An arginine on one of the target's loops sits among acidic side chains of the binder, beside a stretch of β-sheet dotted with serines and aspartates. The target is a DUF3558 domain-containing protein from Nocardiopsis, possibly just one domain of it, and the binder is a helical miniprotein of 74 residues. Every structure and binding outcome here is a computational estimate, and none has been measured.

Target sequence: MRGPGWAATAAAVVLVGGCSGEVELADRDSIDQFGVPALDLDAEHPCDLVPDATAVELGILHEDGSGSAQSDGNCYFTNRVDASVDVRVDRFDEDLATESAVAATVSAAFSGAEGREFASVEGYPGFTTAFPDSCDLLVATSDEHELFVQVSADDACDTAVEVARTVIANSPES

Starting binder: MSFEELKERFFDLKEEFFATTDLKEASKLMKQITDVYKQEEEYAEKYGVDPETMHKLGRFYRFAKYRYEFRNRR

That arginine is Arg80, and it forms salt bridges with Glu8, Asp12 and Glu15 on the binder's first helix. The third helix faces the target's sheet and the loops bearing Asp82, Asp133 and Asp154. Each mutant is made from, and compared with, the best design so far, which we call the reference. Mutations always refer to binder residues.

Here's the deal with the Arg59Thr and Phe63Thr mutant: it is predicted to bind worse. In the reference, Arg59 pairs with the target's Asp154 and hydrogen-bonds to the backbone of Asp82, while Phe63 rests on Tyr76, Ser84 and Gln150 through Ser152. The mutant has no reliable pose. Threonine may be too short for either job, but the two effects can't be separated.

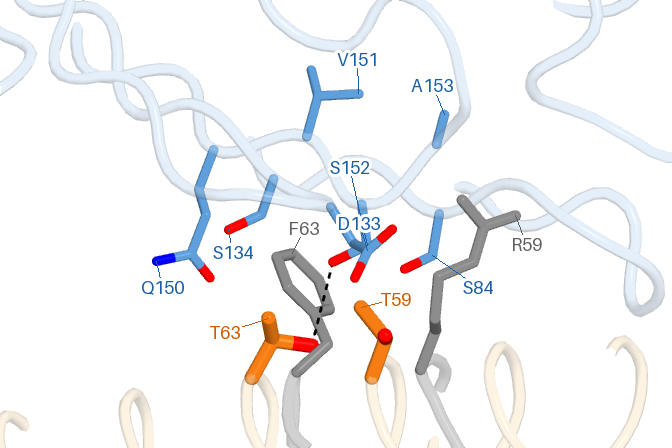
Arg59Thr and Phe63Thr near the target's Ser84, Asp133 and Gln150 through Ala153, with old side chains gray, new ones orange and target residues blue. Only one of the repeated predictions is pictured each time, with dashes for its possible hydrogen bonds; the text goes by what most predictions agree on, which may be fewer bonds.

Put simply, Phe18Lys with Arg62Tyr makes the binder stick much less tightly in the prediction. Phe18 lies against the target's Tyr76 and Asp86, and Arg62 forms a salt bridge with Asp133. The mutant, which finds no convincing placement, gives up both a ring and a charge pair, and either could matter.

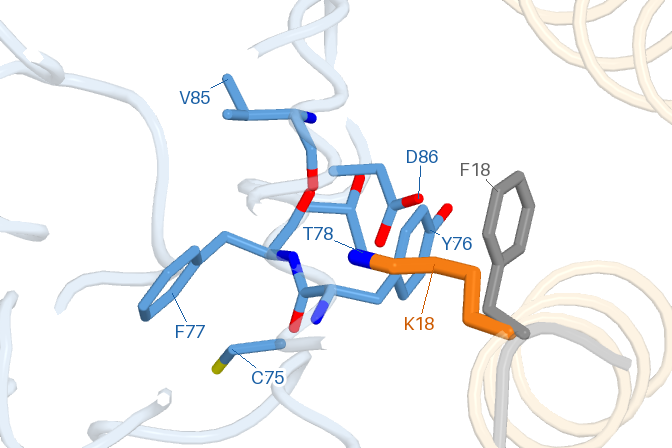
Phe18Lys, laid onto the reference pose, near the target's Tyr76, Thr78 and Asp86.

If you make Phe11Val and Arg74Leu, predicted binding drops sharply. Phe11 leans on the target's Arg80, and Arg74, at the binder's tip, pairs with Glu146. Valine has less reach and leucine has no charge, though without a dependable model we can't apportion the loss.

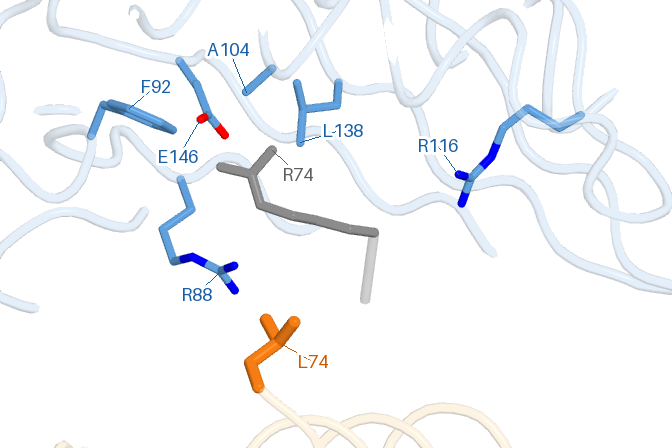
Arg74Leu, overlaid on the reference pose, near the target's Arg88, Leu138 and Glu146.

Phe18Trp with Arg62Gly is computed to bind far worse, and its docking is uncertain. Tryptophan puts a bigger ring where Phe18 meets the target's Tyr76. Glycine removes the salt bridge to Asp133 and tends to loosen helices, so this says little about tryptophan alone.

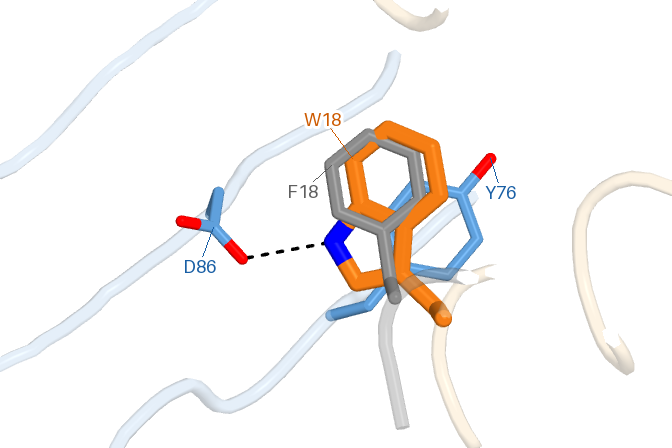
Phe18Trp beside the target's Tyr76 and Asp86.

Glu8Leu and Arg62Lys together make for a weaker predicted grip, with no trustworthy pose. Leucine can't replace Glu8's salt bridge to the target's Arg80. Lysine keeps the charge facing Asp133 but has less reach and fewer hydrogen-bond donors than arginine. Either change may contribute.

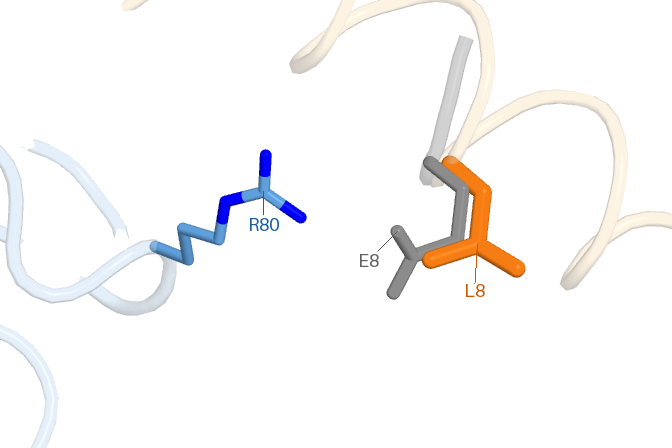
Glu8Leu beside the target's Arg80.

Make Phe11Tyr alone, and expected binding falls a long way. The mutation adds just a hydroxyl to the ring that touches the target's Arg80, yet the complex no longer models convincingly. Perhaps there is no room or partner for that hydroxyl, but the known contacts don't explain so large a drop.

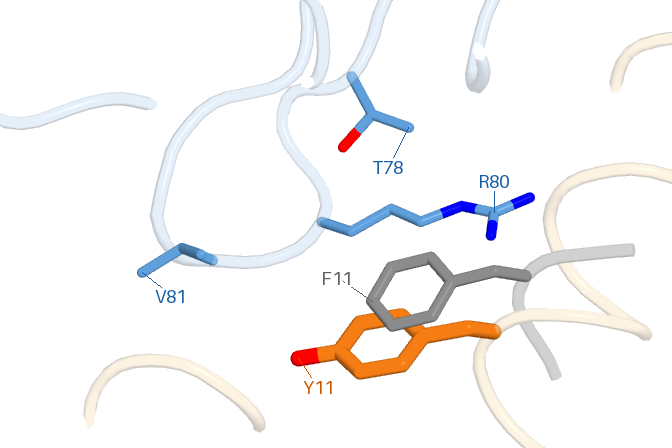
Phe11Tyr near the target's Thr78, Arg80 and Val81.

The Arg74Glu mutant is predicted to bind worse. It reverses the charge that pairs with the target's Glu146, plausibly turning attraction into repulsion, although no firm pose is available to confirm that.

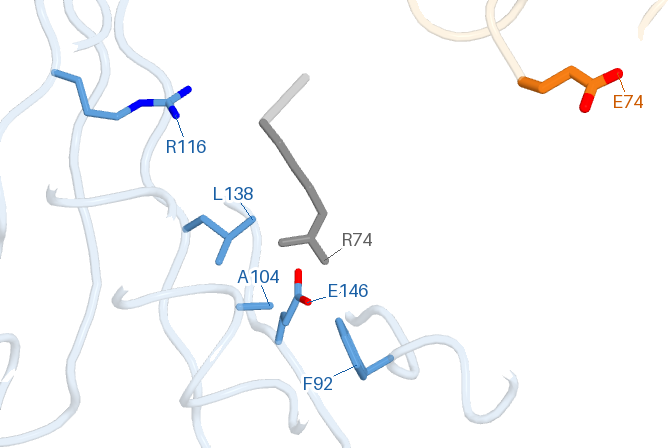
Arg74Glu, superimposed on the reference pose, near the target's Arg116, Leu138 and Glu146.

Combining Ala19Tyr with Arg74Glu leaves the binder sticking much less tightly in the calculation, with its placement unresolved. Ala19 only grazes the target's Ala69, Gln70 and Ser71. Since Arg74Glu alone costs less, the tyrosine seems to add a penalty, possibly by crowding that strand.

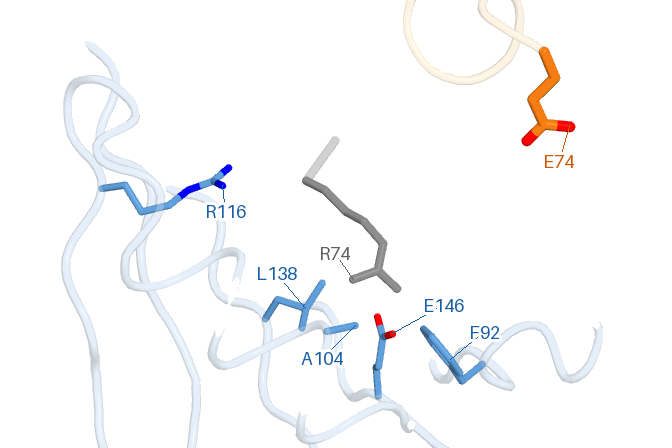
Arg74Glu from the double mutant, laid onto the reference pose, near the target's Phe92, Arg116 and Glu146.

With Arg59Pro, predicted binding goes down and no clear pose emerges. Proline can supply neither the salt bridge to the target's Asp154 nor the hydrogen bond to Asp82's backbone, and it may also distort the third helix.

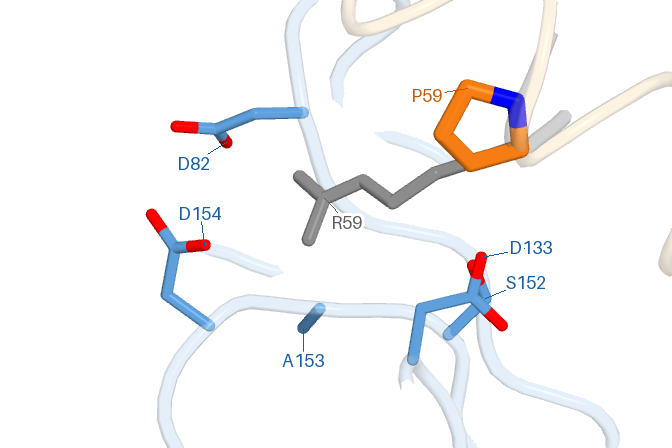
Arg59Pro, overlaid on the reference pose, near the target's Asp82, Asp133 and Asp154.

Phe63Ile comes out as a far weaker binder in the model. Phe63 spreads its flat ring over the target's Tyr76, Ser84 and Gln150 through Ser152, while the mutant has no settled position. Isoleucine is just as greasy, so the ring's size and shape probably matter.

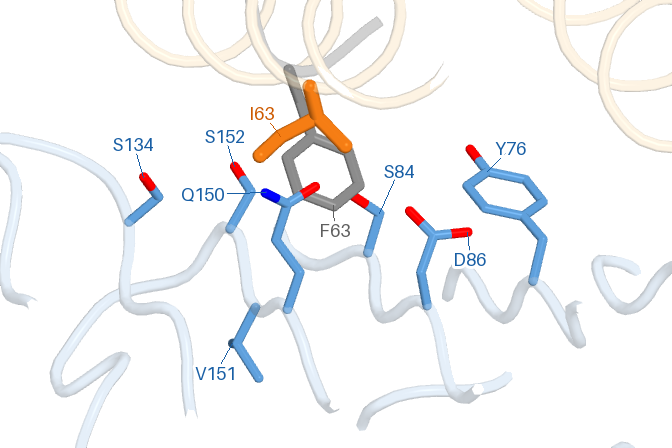
Phe63Ile among the target's Tyr76, Ser84, Gln150 and Ser152.

Arg59Ile is expected to loosen the binder's hold greatly, and it too yields no credible pose. Like threonine and proline, isoleucine brings no positive charge to the target's Asp154 and the acidic loops around it. That shared loss is a likely cause, though it doesn't explain why isoleucine fares worse than proline.

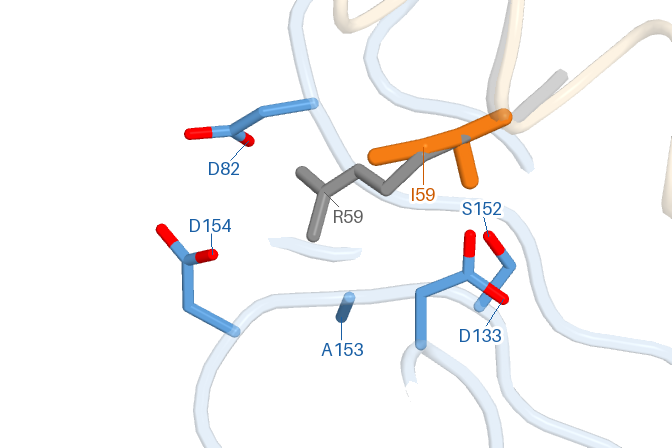
Arg59Ile, superimposed on the reference pose, near the target's Asp82, Ala153 and Asp154.

If you make Glu15Met, predicted binding goes up a great deal. Glu15 touches the target's Gly67 and Tyr76 and pairs with Arg80. Methionine drops the salt bridge, keeps the packing and extends it to Ser68 and Ala69. A flexible, nonpolar chain probably suits this patch better than a carboxylate, which is costly to pull out of water.

Elsewhere, the binder's Asp12 lets go of Arg80, Phe18 leaves Asp86, and Arg67 is no longer close to the like-charged Arg88 of the target. This mutant becomes the reference.

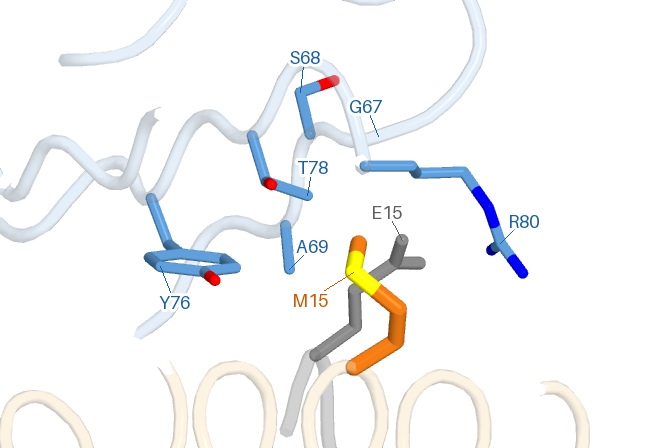
Glu15Met near the target's Gly67, Ser68, Ala69, Tyr76 and Arg80.

Here's how Phe63Ile fares with Met15 in place: it is predicted to bind far worse. The ring it removes now also touches the target's Val85 and Asp86, and the mutant again can't be placed reliably. The gain on the first helix apparently doesn't make this ring dispensable.

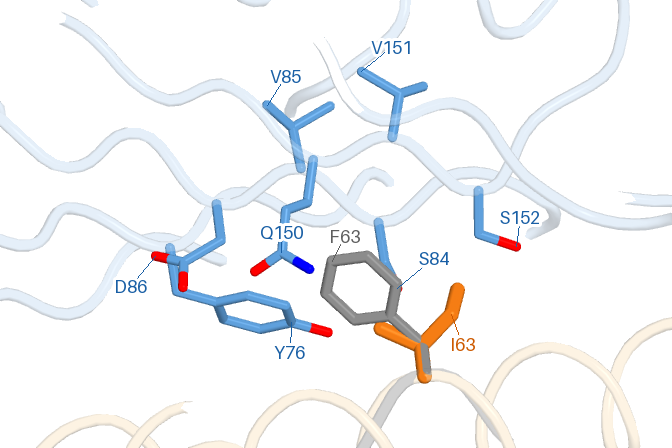
Phe63Ile, laid onto the Met15 reference pose, near the target's Tyr76, Ser84, Asp86 and Gln150.

Put simply, Thr21Ser makes the binder stick more tightly in the prediction. Thr21, in the loop after the first helix, only brushes the target's Ser71 and Asp72. Serine hydrogen-bonds to both the backbone and side chain of Asp72, perhaps because losing a methyl lets the hydroxyl turn toward them. The binder's Phe63 slips off Val151, and Ser21 joins Met15 in the reference.

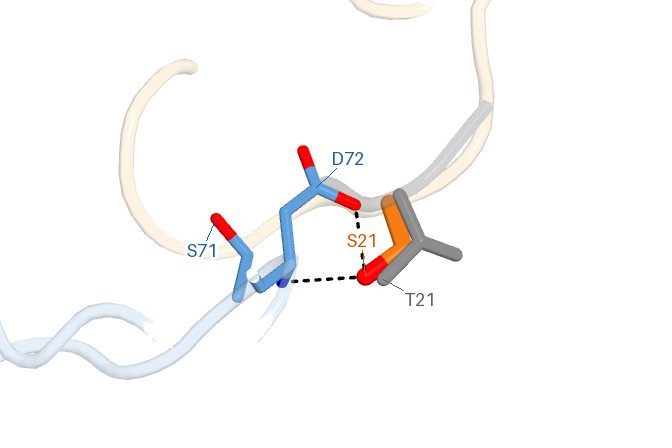
Thr21Ser beside the target's Ser71 and Asp72.

Make Phe60Val, and computed binding falls steeply. Phe60 covers the target from Arg80 through Ser84, whereas valine keeps no lasting contact, presumably because it is too short. Ser21 also loses its hydrogen bonds to Asp72. The binder's Phe11 gains contact with Val81, Asp12 pairs with Arg80 and Lys56 with Asp82, but these don't make up the difference.

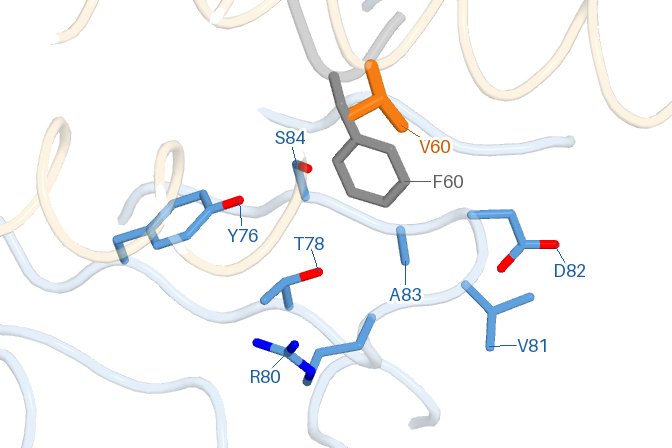
Phe60Val near the target's Tyr76, Thr78 and Arg80 through Ser84.

The Phe60Leu and Arg67Met mutant is predicted to bind better. Leucine covers less than phenylalanine but, reaching further than valine, still touches the target's Asp82 and Ala83. Arg67 hydrogen-bonds to Ser71, touches Asn74 and pairs with Asp86, while methionine instead packs against Asp86 and Gln150.

The first helix adjusts too. Phe11 picks up the target's Val81, Asp12 regains Arg80, and Ala19's backbone hydrogen-bonds to Ser71. Meanwhile, Lys14 loses its hydrogen bond to Tyr76, and the backbones of Phe18 and Thr20 lose theirs to Ser71. Neither mutation is tested alone, so the credit belongs to the pair, and both are kept.

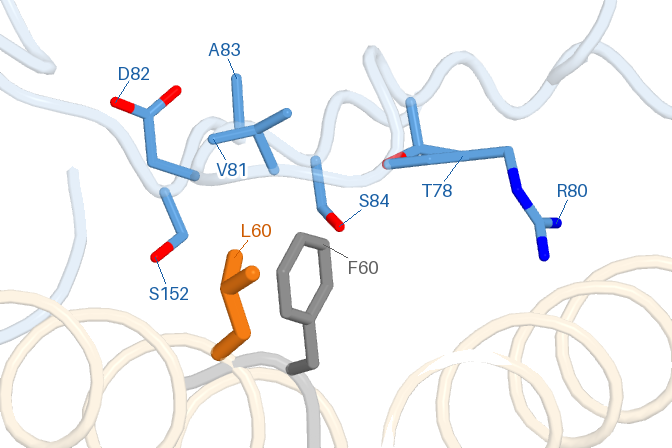
Phe60Leu near the target's Arg80, Asp82, Ala83 and Ser84.

The best design overall carries Glu15Met, Thr21Ser, Phe60Leu and Arg67Met. It is predicted to bind far better than the starting binder, with a confidently modelled interface.

Final binder: MSFEELKERFFDLKMEFFATSDLKEASKLMKQITDVYKQEEEYAEKYGVDPETMHKLGRLYRFAKYMYEFRNRR

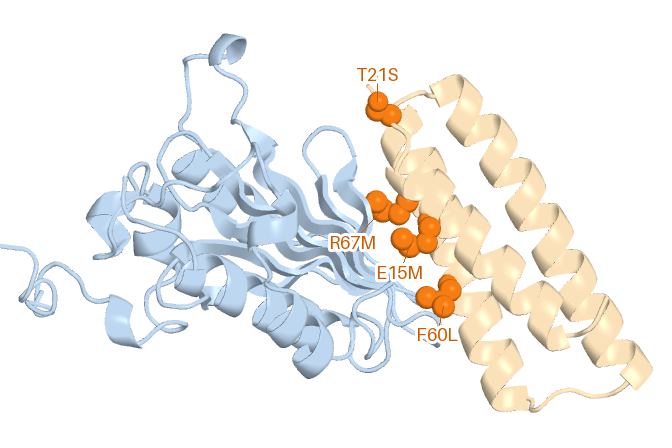
The final complex, with the target pale blue, the binder pale orange and the side chains that differ from the start as orange spheres.

So what does this target want? Over its sheet, the predictions favor nonpolar side chains of the right shape: methionine at binder position 15 against Gly67, Ser68 and Tyr76, and phenylalanine at 63 over Ser84 and Gln150 through Ser152. Along the Arg80 loop, they favor phenylalanine at 11 and a side chain longer than valine at 60, where leucine works in company with Met67. Serine is preferred to threonine at 21, although its bonds to Asp72 don't show in the final model.

Around that packing, the models favor complementary charges, most clearly the binder's Arg59 facing Asp154. Arg62 facing Asp133, Glu8 facing Arg80 and Phe18 on Tyr76 also persist, but are only ever changed alongside other residues. The predictions argue against β-branched replacements at 59, 60 and 63, proline at 59, tyrosine at 11, glutamate at 74 and probably bulk at 19. They also suggest that a salt bridge isn't always worth keeping, since at position 15 packing does much better.